Student: The site I'm looking at has a tyrosine in a loop, just past a helix bearing leucines and a phenylalanine. The target is a Bacteroidota protein containing a co-chaperone DjlA N-terminal domain, and the binder is a nanobody.

Target sequence: MLTSRPFWDGIGGLAYAFAKADQNISPEEMRAFAEKIEKSFRHIPTNFPGRAEAILQLFYTLDYPPEKAYAEALQNLSTVKEEVRNYRFDILDVFRTVIGADGLLHPKEEEFLRRLDADLARISE

Starting nanobody: QVQLQESGGGLVQAGGSLRLSCAASGSDVSFSAMGWYRQAPGKQREFVAISKNEYTSYAGSVKGRFTISRDNAKNTVYLQMNSLEPEDTAVYYCNVFGYYSDYWGQGTQVTVSA

Tutor: That tyrosine is the target's Y64, numbering sequentially along each chain, the nanobody included. All structures and outcomes here are computed, with predicted interfaces scored and nothing measured. Mutations are always in the binder, and each variant is compared with its parent, the best design so far.

Student: What does N53R/F97G do? In CDR2, N53 hydrogen-bonds to target Y64, and in CDR3, F97 rests against target L58.

Tutor: It comes out behind in the prediction, with no reliable pose. Glycine gives up a hydrophobic contact and arginine is much longer than asparagine, so either could be responsible.

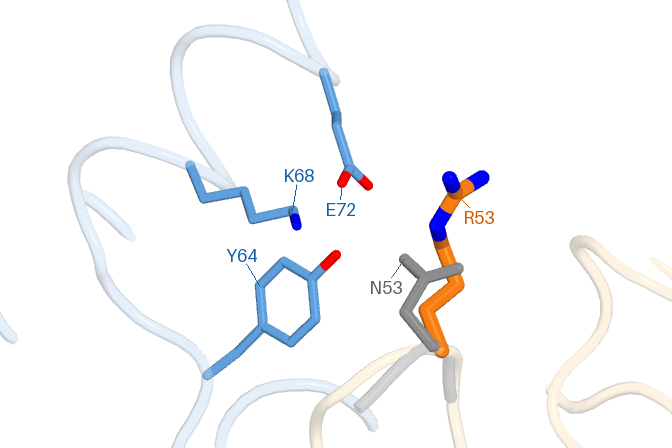
N53R near target Y64, K68 and E72, with the old side chain gray, the new one orange and target residues blue. In every panel, a dashed line is a polar contact in that particular model; the text follows the consensus of the predictions, so the two can differ.

Student: And F31N/G98A? F31 in CDR1 has no consistent contact, while G98 grazes target R5 and R51.

Tutor: This variant is superior by the score and becomes the parent. N31 makes no lasting contact and A98 only brushes R51, but binder F97 now reaches target A54, while binder Y99 loses its backbone hydrogen bond to R5. Alanine may steady the loop, though the contacts don't settle the cause.

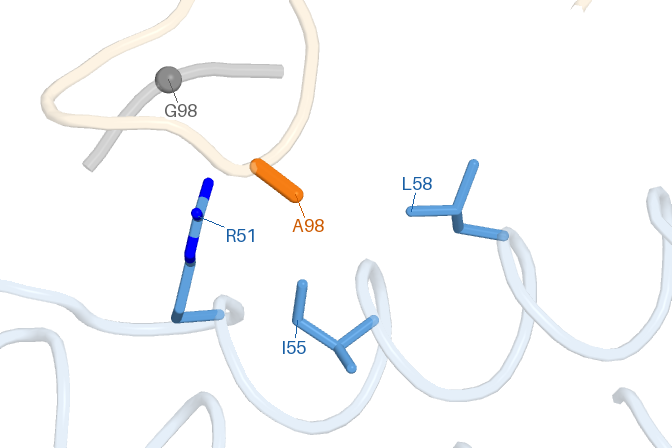
G98A beside target R51, I55 and L58.

Student: What about K52Y/Y100S? K52 lies against target F59, L62 and Y64 and forms a salt bridge with E72. Y100 has no stable partner.

Tutor: A weaker binder is expected, and its placement is uncertain. Tyrosine cannot keep the salt bridge, but the pair doesn't tell us whether that is the cause.

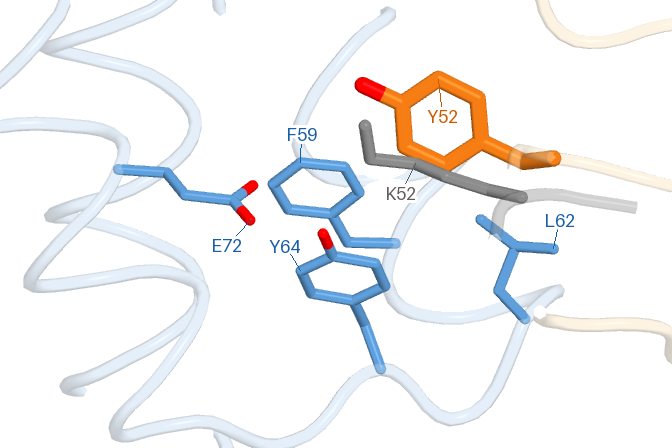
K52Y among target F59, L62, Y64 and E72.

Student: Take N53T/A98V/Y99F. N53 bonds to target Y64, A98 skims target R51, and Y99's backbone now hydrogen-bonds to R51.

Tutor: The prediction puts it far behind, without a trustworthy pose. Threonine and valine both branch close to the backbone, which might strain these loops.

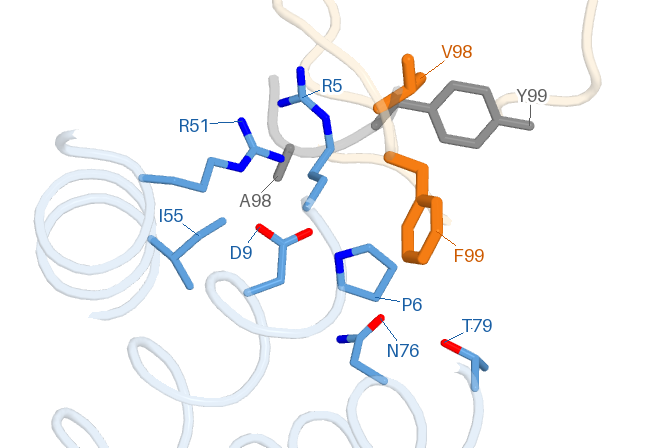
Y99F and A98V with target R5, P6, D9, R51, I55, N76 and T79.

Student: How does Y55F/T56I fare? Y55 sits against target Y64 and P65, and T56 just reaches target L62.

Tutor: By the score it is far inferior, and no dependable complex emerges. Both mutations remove a hydroxyl, so this stretch of CDR2 may need some polarity.

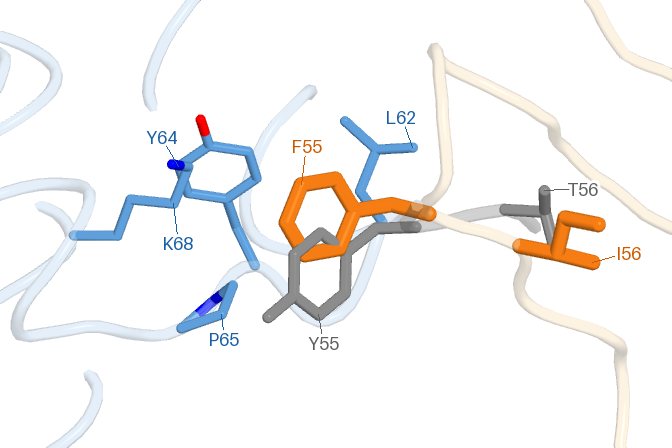
Y55F and T56I near target L62, Y64, P65 and K68.

Student: N53M/A98H changes the residue bonded to target Y64 and the one brushing target R51. What happens?

Tutor: It is expected to bind much more weakly, with its position unresolved. Methionine cannot reproduce asparagine's hydrogen bonding, and histidine may crowd the loop.

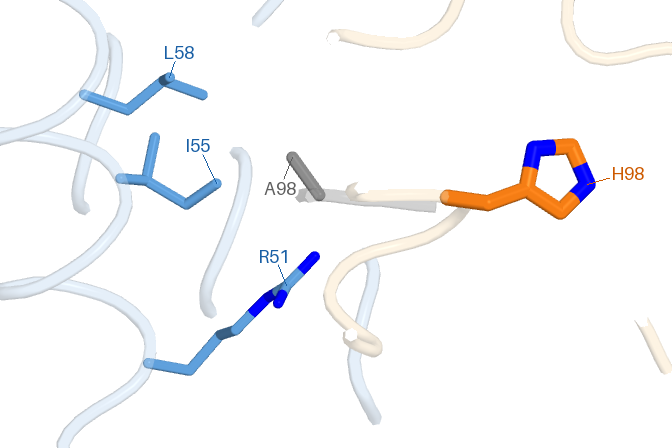
A98H beside target R51, I55 and L58.

Student: Consider S32D/K52Y/F97L. S32 has no regular contact, K52 still meets target F59, L62, Y64 and E72, and F97 covers target A54, I55 and L58.

Tutor: That comes out ahead in the prediction, and all three mutations carry forward. D32 forms a salt bridge with target R5. Y52 gives up E72 but spreads across target L58, F59, L62 and Y64, a hydrophobic patch suited to a ring. L97 keeps A54 and L58, and its backbone bonds to target R51. Binder S57 also gains contact with L62, while N53 loses its bond to Y64. Since K52Y was in a losing pair earlier, its companions seem to matter.

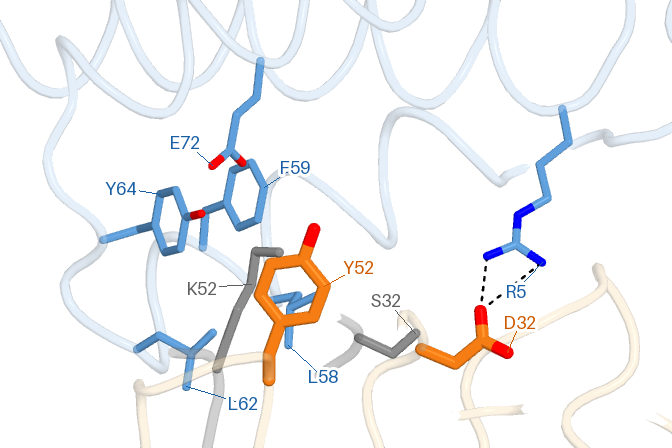
K52Y and S32D with target R5, L58, F59, L62, Y64 and E72.

Student: What of D32A/A33T/Y100F? D32 pairs with target R5, A33 touches target L58, and Y100 now leans on target P49 and G50.

Tutor: It falls far behind in the prediction and finds no convincing pose. Removing the charge opposite R5 is a plausible cost, as is added bulk against L58.

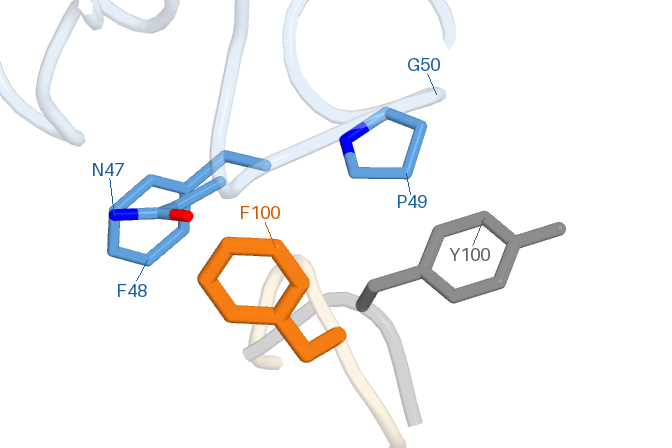
Y100F near target N47, F48, P49 and G50.

Student: And E54Q/Y55F? E54 makes a salt bridge with target K68, and Y55 contacts target L62, Y64 and P65.

Tutor: The score rates it far inferior. Q54 holds no steady contact, while F55 lies against Y64, P65 and K68 but no longer L62. The lost charge pair may matter, although Y55F has now appeared in two losing variants.

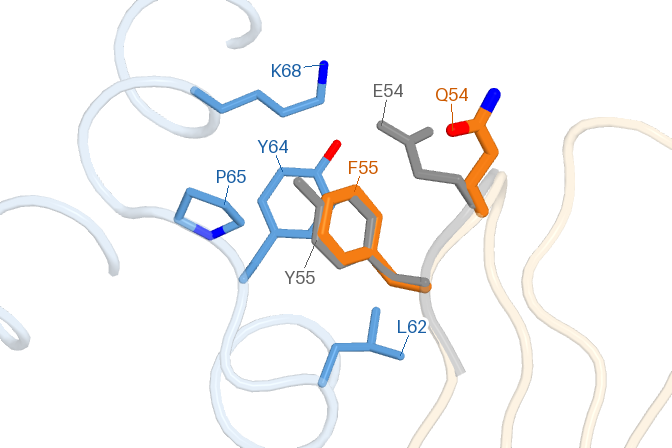
Y55F and E54Q by target L62, Y64, P65 and K68.

Student: How about Y52W/L97G? Y52 spans target L58, F59, L62 and Y64. L97 touches target A54 and L58, and its backbone bonds to R51.

Tutor: Expect a much weaker binder, with no clear docking position. Tryptophan may be too large for the patch, and glycine leaves nothing to cover the helix.

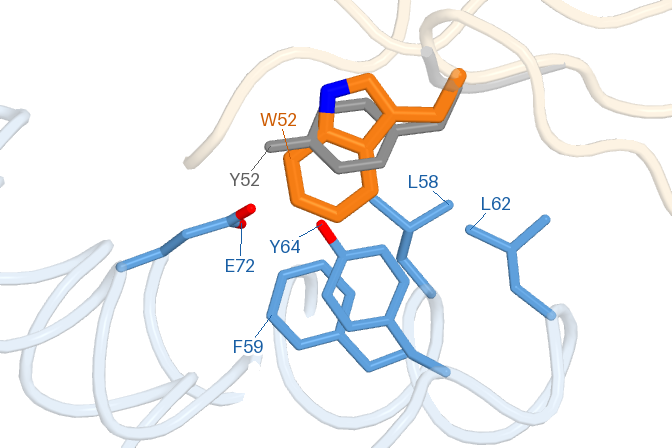
Y52W with target L58, F59, L62, Y64 and E72.

Student: What does Y99G/Y100S do? Y99 now hydrogen-bonds to the backbone of target N47 and rests on F48, while Y100 lies over target P49 and G50.

Tutor: It comes out far ahead in the prediction and is the new parent. G99 only grazes target P49, G50, R51 and A54, but S100 hydrogen-bonds to P49's backbone through both its own backbone and its side chain. Shedding two rings probably lets CDR3 settle closer to that loop. Y100S was also in an earlier losing pair, so it is no guarantee by itself.

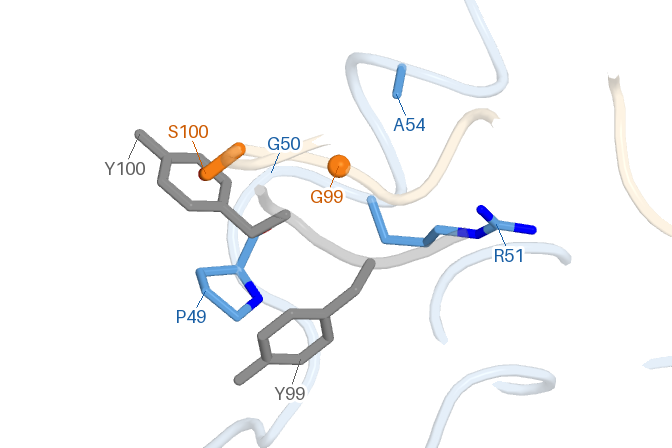
Y100S and Y99G against target P49, G50, R51 and A54.

Student: Take N53Y/L97A/A98G. N53 hardly reaches target Y64 now, L97 covers target A54 and L58, and the backbones of both L97 and A98 bond to target R51.

Tutor: This one is far inferior by the score, and its pose is unreliable. Trimming 97 and 98 may cost packing and loosen the backbone facing R51, though the new ring at 53 could also interfere.

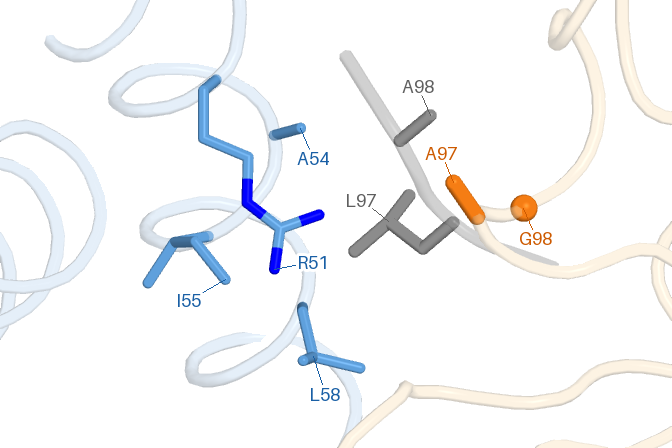
L97A and A98G near target R51, A54, I55 and L58.

Student: And Y52W/Y55W/L97M? Y52 and L97 have the same partners as before, and Y55 touches target L62, Y64, P65 and K68.

Tutor: Predicted binding is much weaker, with no settled arrangement. Two tryptophans could overcrowd the area around Y64, and methionine may fit the helix differently.

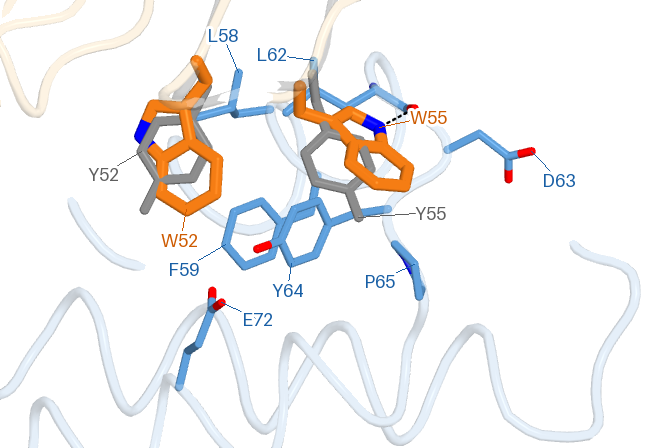
Y52W and Y55W with target L58, F59, L62, D63, Y64, P65 and E72.

Student: What about N31E/Y55F? N31 brushes target R5, and Y55 still lies along target L62, Y64, P65 and K68.

Tutor: It trails far behind in the prediction, which cannot place it firmly. Every variant containing Y55F has lost heavily, suggesting that the hydroxyl matters, but the mutation never appears alone and the contacts don't show why.

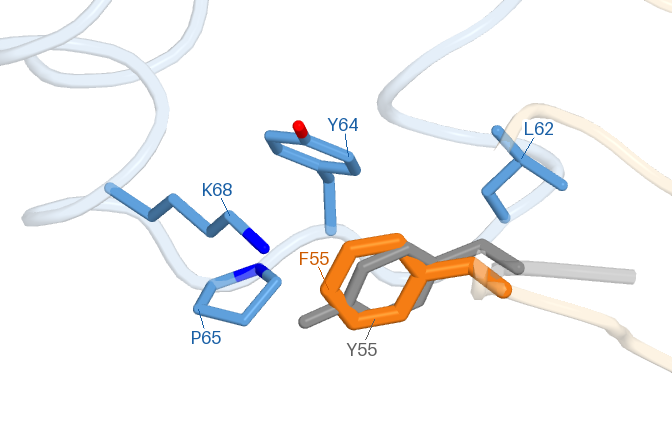
Y55F beside target L62, Y64, P65 and K68.

Student: How does Y52L/S100R fare? Y52 covers the patch from target L58 to Y64, and S100 bonds to the backbone of target P49.

Tutor: The score finds it far inferior, and the pose is doubtful. Leucine offers less surface than a ring, and arginine puts bulk and positive charge near target R51.

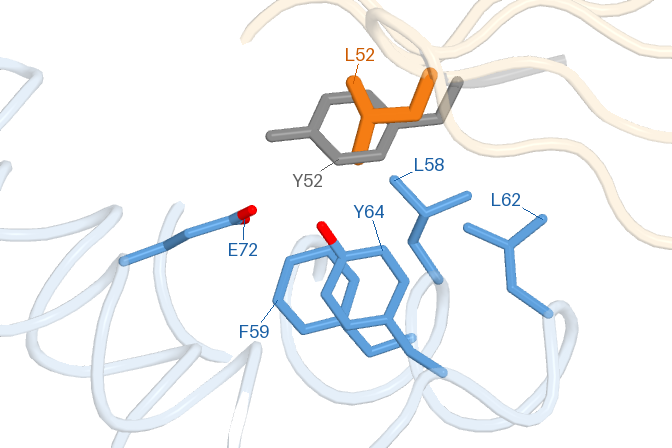
Y52L among target L58, F59, L62, Y64 and E72.

Student: And D32I/E54W? D32 forms a salt bridge with target R5, and E54 forms one with target K68.

Tutor: A far weaker binder is expected, lacking any credible pose. Both charge pairs give way to hydrophobic side chains, which probably suit those basic residues poorly.

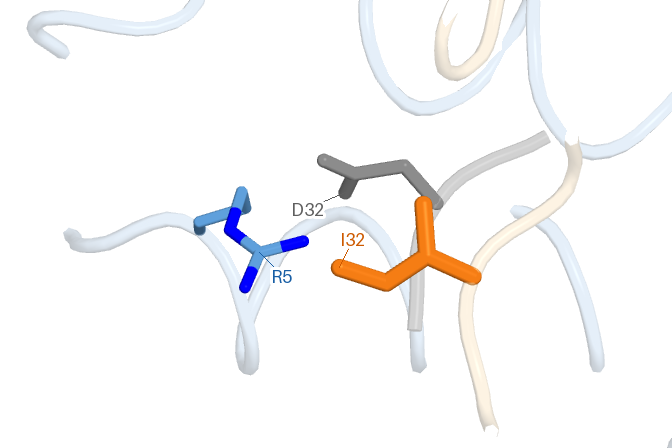
D32I next to target R5.

Student: Which design is best overall?

Tutor: The one carrying F31N/S32D/K52Y/F97L/G98A/Y99G/Y100S. It is far ahead of the start in the prediction, and its interface is modelled with confidence.

Final nanobody: QVQLQESGGGLVQAGGSLRLSCAASGSDVSNDAMGWYRQAPGKQREFVAISYNEYTSYAGSVKGRFTISRDNAKNTVYLQMNSLEPEDTAVYYCNVLAGSSDYWGQGTQVTVSA

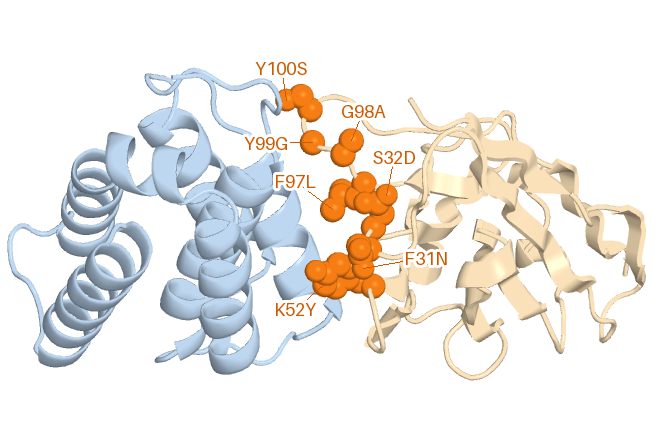
The whole final complex, with the target pale blue, the binder pale orange and side chains that differ from the start as orange spheres.

Student: So what does this target want from a binder?

Tutor: The predictions favor hydrophobic cover along the target helix from A54 to L62 and on to Y64 and P65, supplied by binder tyrosines at 52 and 55 and leucine at 97. Binder A33 and I50 meet target L58, while F47 and S57 meet target T61, with S57 bonding to its backbone. Acidic side chains at binder 32 and 54 pair with target R5 and K68. Small residues at 98 to 100 appear to let CDR3 hydrogen-bond to target R51 and P49.

Since mutations always came in groups, the cautions are inferences too. The predictions argue against removing either acid, replacing the tyrosines at 52 and 55, shrinking 97 to alanine or glycine, or adding bulk at 98 or 100.